# Substitutions in an antibody Fv designed against an LEA-2 domain protein

The target is the late embryogenesis abundant protein LEA-2 subgroup domain-containing protein from Alteromonadaceae.

Target sequence: MFENVVKVINFVNWSLVVATTAVVMSSWQMWAQRKHNRVSVTPHLSEHTRTSVNNGVISLQFNIANNGIGPAFINSFTVLHNGKKVDKDTDVPQLVAGRSKVNILHSSTHWLAKGASLAVNEKLTLFSLDVGQGSKNLKQELEAAFDEYDLVIEYSNAYKEHFVFDTREV

Starting Fv, numbered sequentially along each chain: VH: EVQLQQSGPELVKPGASVKVSCKASGYTFDLYEIYWVKQNHGESLEWIAYIFPLTDNSFYNQKFQGKATVTLDKSSSTAFMHLNSLTSEDSAVYYCARANRREMFWGQGTLVTVSA VL: QAVVTQESALTTSPGETVTLTCRSSTGAITTGNGVNWVQEKPDHLFSGLIGVNNNREPGVPARFSGSLTGDKAVLTITGAQTEDEAIYFCALWYGVSLVFGGGTKLTVL

All structures and effects on binding described here are computed predictions, not laboratory measurements.

## 1. Heavy-chain Leu31→Tyr and light-chain Gly95→Ile

Here heavy-chain Leu31→Tyr and light-chain Gly95→Ile are examined. Leu31, in CDR-H1, rests against target Leu80 and Gly83 and makes a backbone hydrogen bond to target Arg168. Gly95, in CDR-L3, only grazes target His162 and Phe163.

Predicted binding is greatly diminished relative to the starting design. The mutant has no reliable bound pose, so new contacts cannot be assigned. Both substitutions add bulk, and either may crowd the interface.

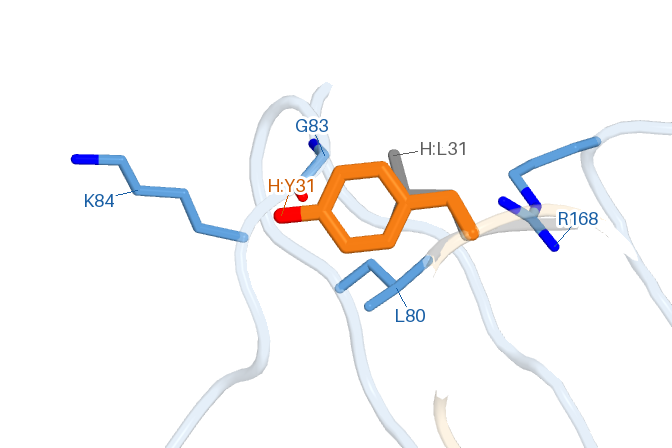
Heavy-chain Leu31→Tyr is overlaid on the earlier pose, with the old side chain gray, the new one orange, and target Leu80, Gly83, Lys84 and Arg168 blue. The close-ups each come from a single predicted structure, whose polar contacts are dashed; only those that persist from model to model count as bonds in the text.

## 2. Heavy-chain Leu54→Phe and light-chain Gly95→Lys

Heavy-chain Leu54, in CDR-H2, lies against target Thr78 and Val152, while light-chain Gly95 skirts target His162 and Phe163. As far as predicted binding goes, replacing them with phenylalanine and lysine is strongly detrimental. No dependable complex emerges. The rigid ring may fit poorly, or CDR-L3 may need the flexibility of glycine.

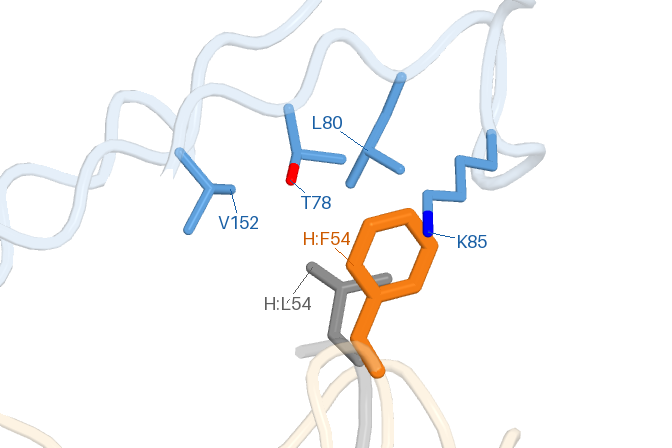
Heavy-chain Leu54→Phe is overlaid on the earlier pose beside target Thr78, Leu80, Lys85 and Val152.

## 3. Light-chain Val96→Tyr

Light-chain Val96, in CDR-L3, forms a backbone-to-backbone hydrogen bond with target His162 and nestles against target His162 and Phe163. The modelled effect of tyrosine here is highly unfavorable, and the Fv can no longer be placed with confidence. A large ring plausibly prevents the close approach that backbone pairing requires.

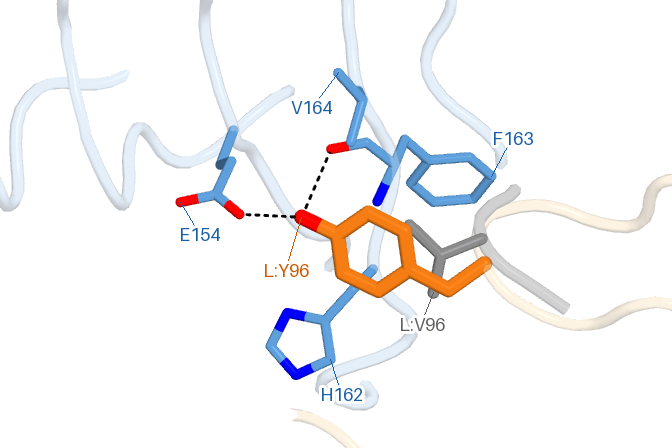
Light-chain Val96→Tyr is shown with target Glu154, His162, Phe163 and Val164.

## 4. Heavy-chain Tyr50→Leu and Arg101→Val

Heavy-chain Tyr50, in CDR-H2, hydrogen-bonds to target Glu154 and contacts target Val164. Heavy-chain Arg101, in CDR-H3, only brushes target Val164 and Glu169. The Leu50/Val101 form of the binder is predicted to grip the target far less tightly, and its pose is uncertain. Leucine cannot supply the hydrogen bond, and valine removes a positive charge near an acidic residue, so either could contribute.

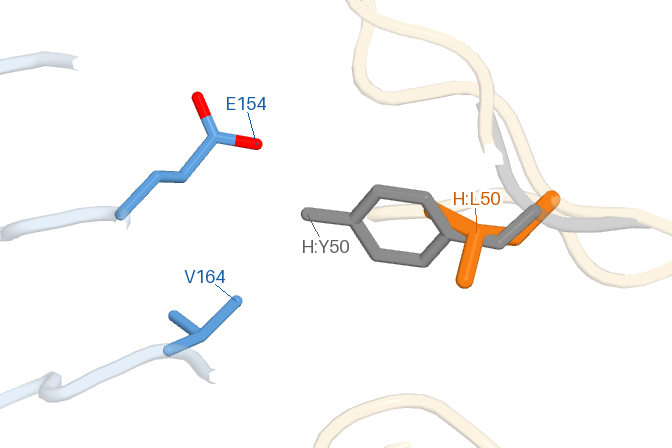
Heavy-chain Tyr50→Leu is overlaid on the earlier pose beside target Glu154 and Val164.

## 5. Heavy-chain Tyr32→Gln and light-chain Val96→Thr

Here glutamine replaces heavy-chain Tyr32, a CDR-H1 residue in marginal contact with target Arg168, and threonine replaces light-chain Val96 beside target His162 and Phe163. Computed binding is sharply diminished, with no trustworthy pose. Threonine resembles valine in shape but is more polar, which may suit this site poorly, although the lost tyrosine could equally be responsible.

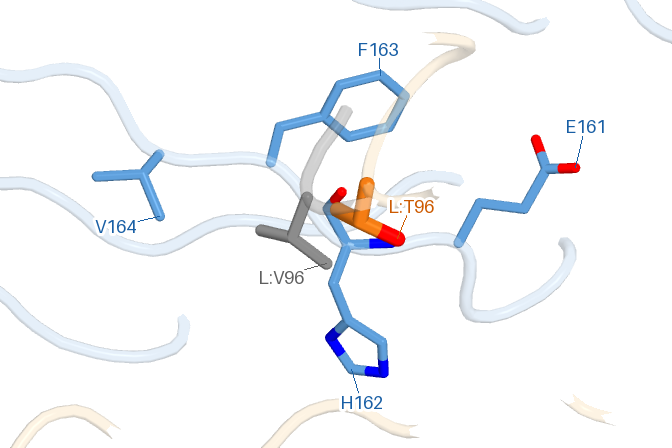
Light-chain Val96→Thr is overlaid on the earlier pose beside target Glu161, His162, Phe163 and Val164.

## 6. Heavy-chain Glu33→Arg and Phe59→Val

Heavy-chain Glu33, in CDR-H1, holds a negative charge close to the likewise negative target Asp166 and Glu169. Heavy-chain Phe59, in CDR-H2, leans on target His162. For predicted binding, the arginine and valine pair is beneficial, and this mutant replaces the starting design as the best design so far.

Arg33 forms a salt bridge with target Glu169 and lies against target Val164. Val59 still meets target His162, while heavy-chain Leu54 loses contact with target Val152. Turning repulsion into attraction is a likely explanation, but neither substitution is tested alone.

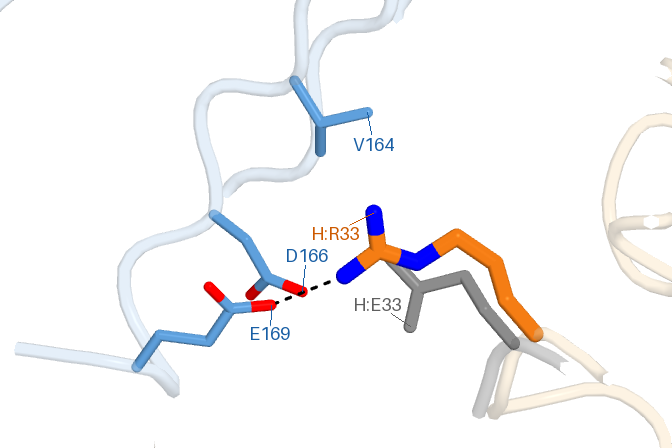
Heavy-chain Glu33→Arg is shown with target Val164, Asp166 and Glu169.

## 7. Heavy-chain Leu31→Val

Heavy-chain Leu31 contacts target Leu80 and Gly83 and has a backbone hydrogen bond to target Arg168. Shortening it to valine has essentially no predicted effect, and the substitution is not kept. Val31 retains the Leu80 contact and the hydrogen bond but no longer reaches Gly83, suggesting that this last contact is dispensable.

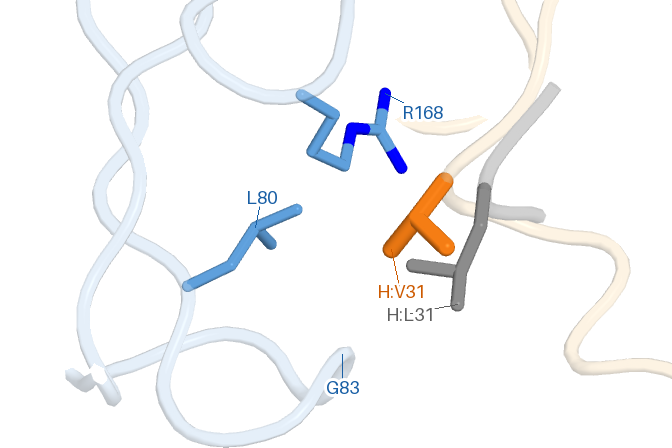
Heavy-chain Leu31→Val is shown with target Leu80, Gly83 and Arg168.

## 8. Light-chain Gly32→Arg

Light-chain Gly32, in CDR-L1, has no consistent contact with the target. The Gly32→Arg form is predicted to grip the target more tightly and becomes the best design so far. The arginine lies against target His44 and hydrogen-bonds to the backbone of target Asn67. Its length and hydrogen-bond donors apparently extend the interface to loops that glycine cannot reach.

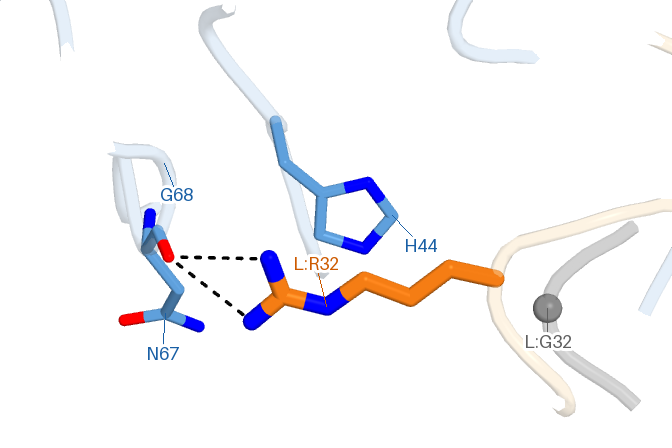
Light-chain Gly32→Arg is shown with target His44, Asn67 and Gly68.

## 9. Heavy-chain Leu31→Val

Here heavy-chain Leu31→Val is examined with light-chain Arg32 present, the leucine still engaging target Leu80, Gly83 and Arg168. Predicted binding is essentially unaffected, and leucine stays. Valine again gives up only target Gly83. Elsewhere, heavy-chain Tyr32 gains contact with target Arg168 and heavy-chain Leu54 with target Lys85, while heavy-chain Arg33 comes near the like-charged target Arg168. These shifts may offset one another.

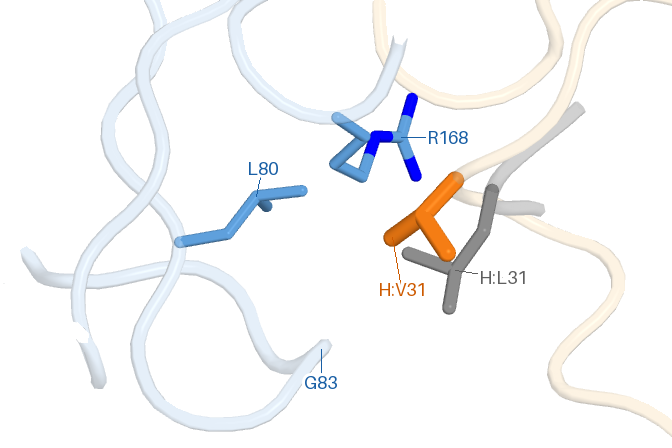
Heavy-chain Leu31→Val is shown beside target Leu80, Gly83 and Arg168.

## 10. Heavy-chain Tyr32→Gln and Tyr50→Ser

Heavy-chain Tyr32 lightly touches target Arg168, and heavy-chain Tyr50 hydrogen-bonds to target Glu154. In terms of modelled binding, changing them to glutamine and serine is severely detrimental.

Gln32 keeps the faint contact, but Ser50 makes no lasting one, and heavy-chain Arg33 ends up near the positive target Arg168. Losing the Glu154 hydrogen bond is a plausible cause, consistent with mutant 4. However, Gln32 also appears in the unfavorable mutant 5 and cannot be ruled out.

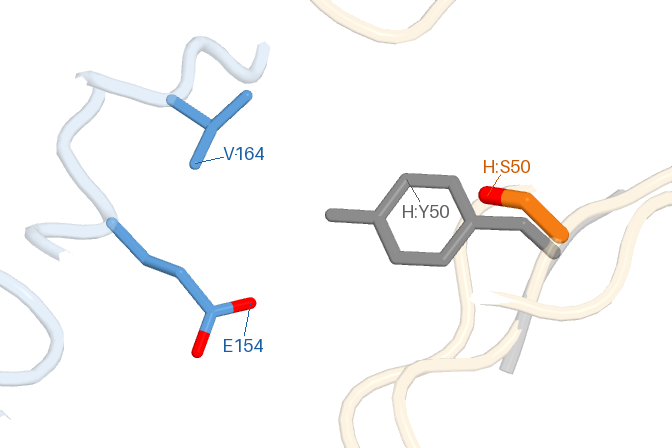
Heavy-chain Tyr50→Ser is shown with target Glu154 and Val164.

## 11. Heavy-chain Leu31→Val and light-chain Ser97→Pro

Valine replaces heavy-chain Leu31 next to target Leu80, Gly83 and Arg168, and proline replaces light-chain Ser97, a CDR-L3 residue without steady target contact. The predicted effect is favorable, and both substitutions join the best design so far.

Val31 behaves as before, and Pro97 just grazes target His162. Target Val164 gains contact with heavy-chain Tyr50 and loses it with light-chain Val96. Heavy-chain Leu54 meets target Lys85, and heavy-chain Arg33 nears target Arg168. Since valine alone is neutral in mutant 9, the gain appears to require proline, which may stiffen the loop beside the backbone hydrogen bond of Val96.

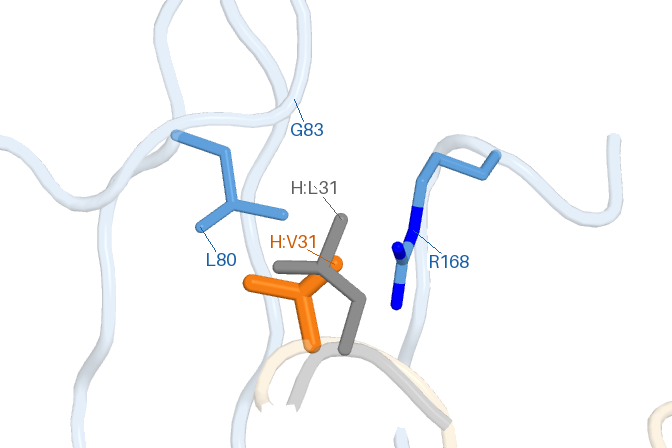
Heavy-chain Leu31→Val is shown among target Leu80, Gly83 and Arg168.

## 12. Heavy-chain Phe52→His and light-chain Tyr94→Phe

Heavy-chain Phe52, in CDR-H2, sits against target Val152 and Glu154. Light-chain Tyr94, in CDR-L3, skims target His162 and Phe163. The His52/Phe94 form is expected to grip the target much less tightly and has no reliable pose. The smaller, more polar histidine may cover Val152 poorly, though its effect cannot be separated from the loss of the tyrosine hydroxyl.

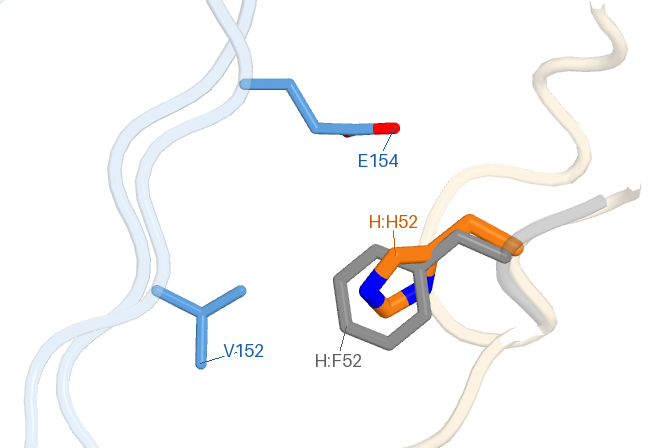
Heavy-chain Phe52→His is overlaid on the earlier pose beside target Val152 and Glu154.

## 13. Heavy-chain Leu54→His and light-chain Arg32→Asn

Here heavy-chain Leu54→His and light-chain Arg32→Asn are examined. Leu54 contacts target Thr78 and Lys85, while Arg32 rests on target His44 and Asn67 and hydrogen-bonds to the latter's backbone. Predicted binding is greatly diminished, leaving the pose unresolved. Asparagine may be too short to reach the target loops, and histidine, like phenylalanine earlier, may be an awkward shape for position 54.

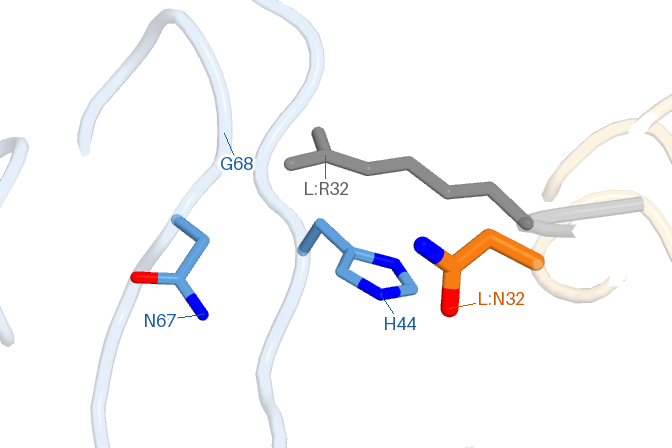
Light-chain Arg32→Asn is overlaid on the earlier pose beside target His44, Asn67 and Gly68.

## 14. Heavy-chain Val31→Glu

Heavy-chain Val31 touches target Leu80 and makes the backbone hydrogen bond to target Arg168. As far as computed binding goes, glutamate here is detrimental. It keeps the hydrogen bond but contacts target Gly83 instead of Leu80. A charged side chain is probably a poor partner for that nonpolar leucine.

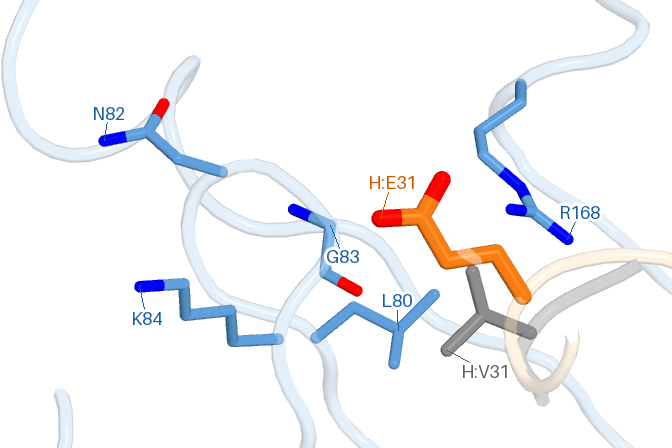
Heavy-chain Val31→Glu is shown with target Leu80, Asn82, Gly83, Lys84 and Arg168.

## 15. Heavy-chain Leu54→Ile and light-chain Val96→Pro

Heavy-chain Leu54 lies against target Thr78 and Lys85. Light-chain Val96 contacts target His162 and Phe163 and pairs with the His162 backbone. Introducing isoleucine and proline, respectively, is predicted to be unfavorable.

Ile54 preserves the leucine's contacts, but Pro96 has no stable contact. Heavy-chain Tyr50 also loses its packing against target Val164, as does heavy-chain Thr55 against target Glu154. Proline lacks an amide hydrogen and restricts the backbone, making it the likelier cause, although it is not tested alone.

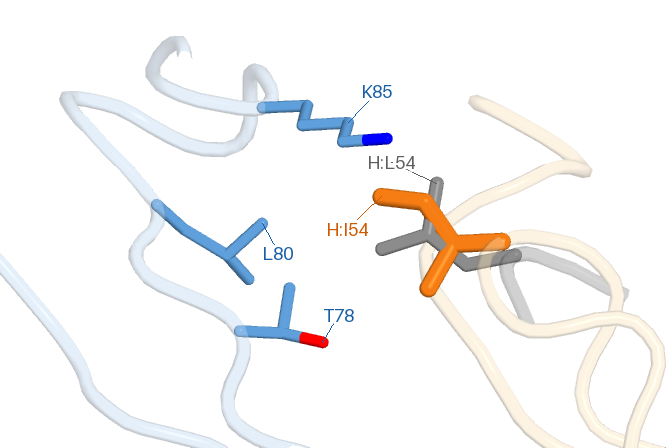
Heavy-chain Leu54→Ile is shown with target Thr78, Leu80 and Lys85.

## 16. Heavy-chain Val31→Ser and Val59→Met

Heavy-chain Val31 engages target Leu80 and Arg168, and heavy-chain Val59 touches target His162. The Ser31/Met59 form is predicted to grip the target less tightly than the best design so far.

Ser31 keeps the backbone bond to target Arg168 and hydrogen-bonds to the target Gly83 backbone, but leaves Leu80. Met59 still touches His162. Heavy-chain Arg101 gains a backbone hydrogen bond to target Glu169, while heavy-chain Leu54 loses target Thr78. The added hydrogen bonds seemingly fail to repay the lost packing, though methionine may carry its own cost.

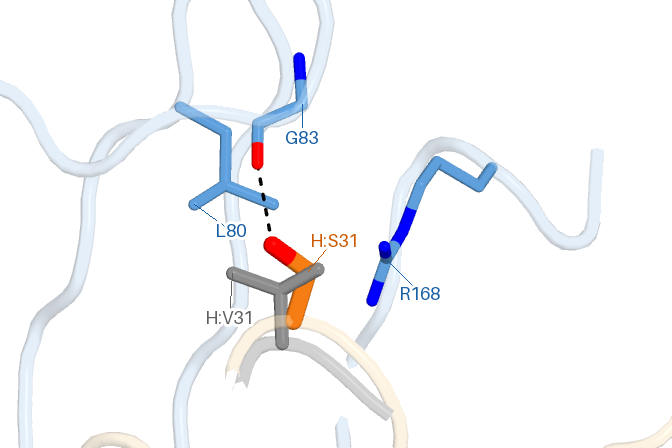
Heavy-chain Val31→Ser is shown with target Leu80, Gly83 and Arg168.

## Final design and what the predictions favor

Mutant 11 is the best overall, with a confidently modelled interface and far better predicted binding than the starting design. It carries heavy-chain Leu31→Val, Glu33→Arg and Phe59→Val, and light-chain Gly32→Arg and Ser97→Pro.

Final sequence: VH: EVQLQQSGPELVKPGASVKVSCKASGYTFDVYRIYWVKQNHGESLEWIAYIFPLTDNSVYNQKFQGKATVTLDKSSSTAFMHLNSLTSEDSAVYYCARANRREMFWGQGTLVTVSA VL: QAVVTQESALTTSPGETVTLTCRSSTGAITTRNGVNWVQEKPDHLFSGLIGVNNNREPGVPARFSGSLTGDKAVLTITGAQTEDEAIYFCALWYGVPLVFGGGTKLTVL

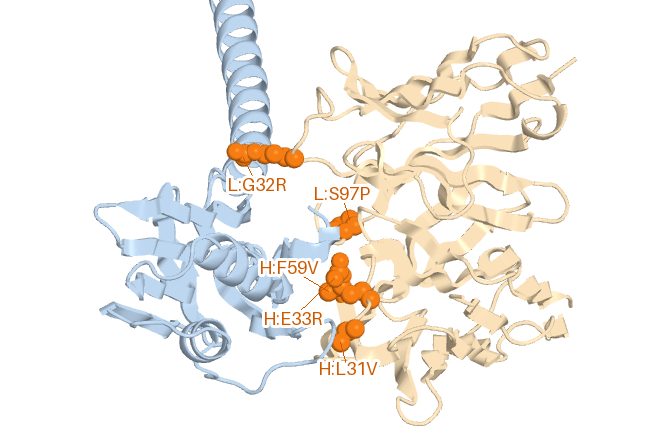
The final complex shows the target in pale blue and the binder in pale orange, with side chains that differ from the start as orange spheres.

The predictions favor positive charge and hydrogen-bond donors facing the target's acidic residues. In the final complex, heavy-chain Arg33 forms salt bridges with target Asp166 and Glu169 despite the nearby target Arg168, and heavy-chain Asn100, Arg101 and Arg102 also contact Glu169. Heavy-chain Tyr50, Thr55 and Asn57 hydrogen-bond to target Glu154.

Around these, nonpolar heavy-chain side chains are favored: valine or leucine at 31 against target Leu80, phenylalanine at 52 against target Val152, an aliphatic residue at 54 against target Thr78 and Lys85, and valine at 59 against target His162. On the light chain, the predictions favor a long arginine at 32 reaching target His44 and Asn67, a compact valine at 96 pairing with the target His162 backbone, and proline at 97.

Single substitutions argue against glutamate at heavy-chain 31 and tyrosine at light-chain 96. Paired substitutions argue, less decisively, against negative charge at heavy-chain 33, rings at heavy-chain 31 or 54, and replacing heavy-chain Tyr32, Tyr50 or Phe52. They likewise disfavor enlarging light-chain Gly95, shortening light-chain Arg32, and placing threonine or proline at light-chain 96.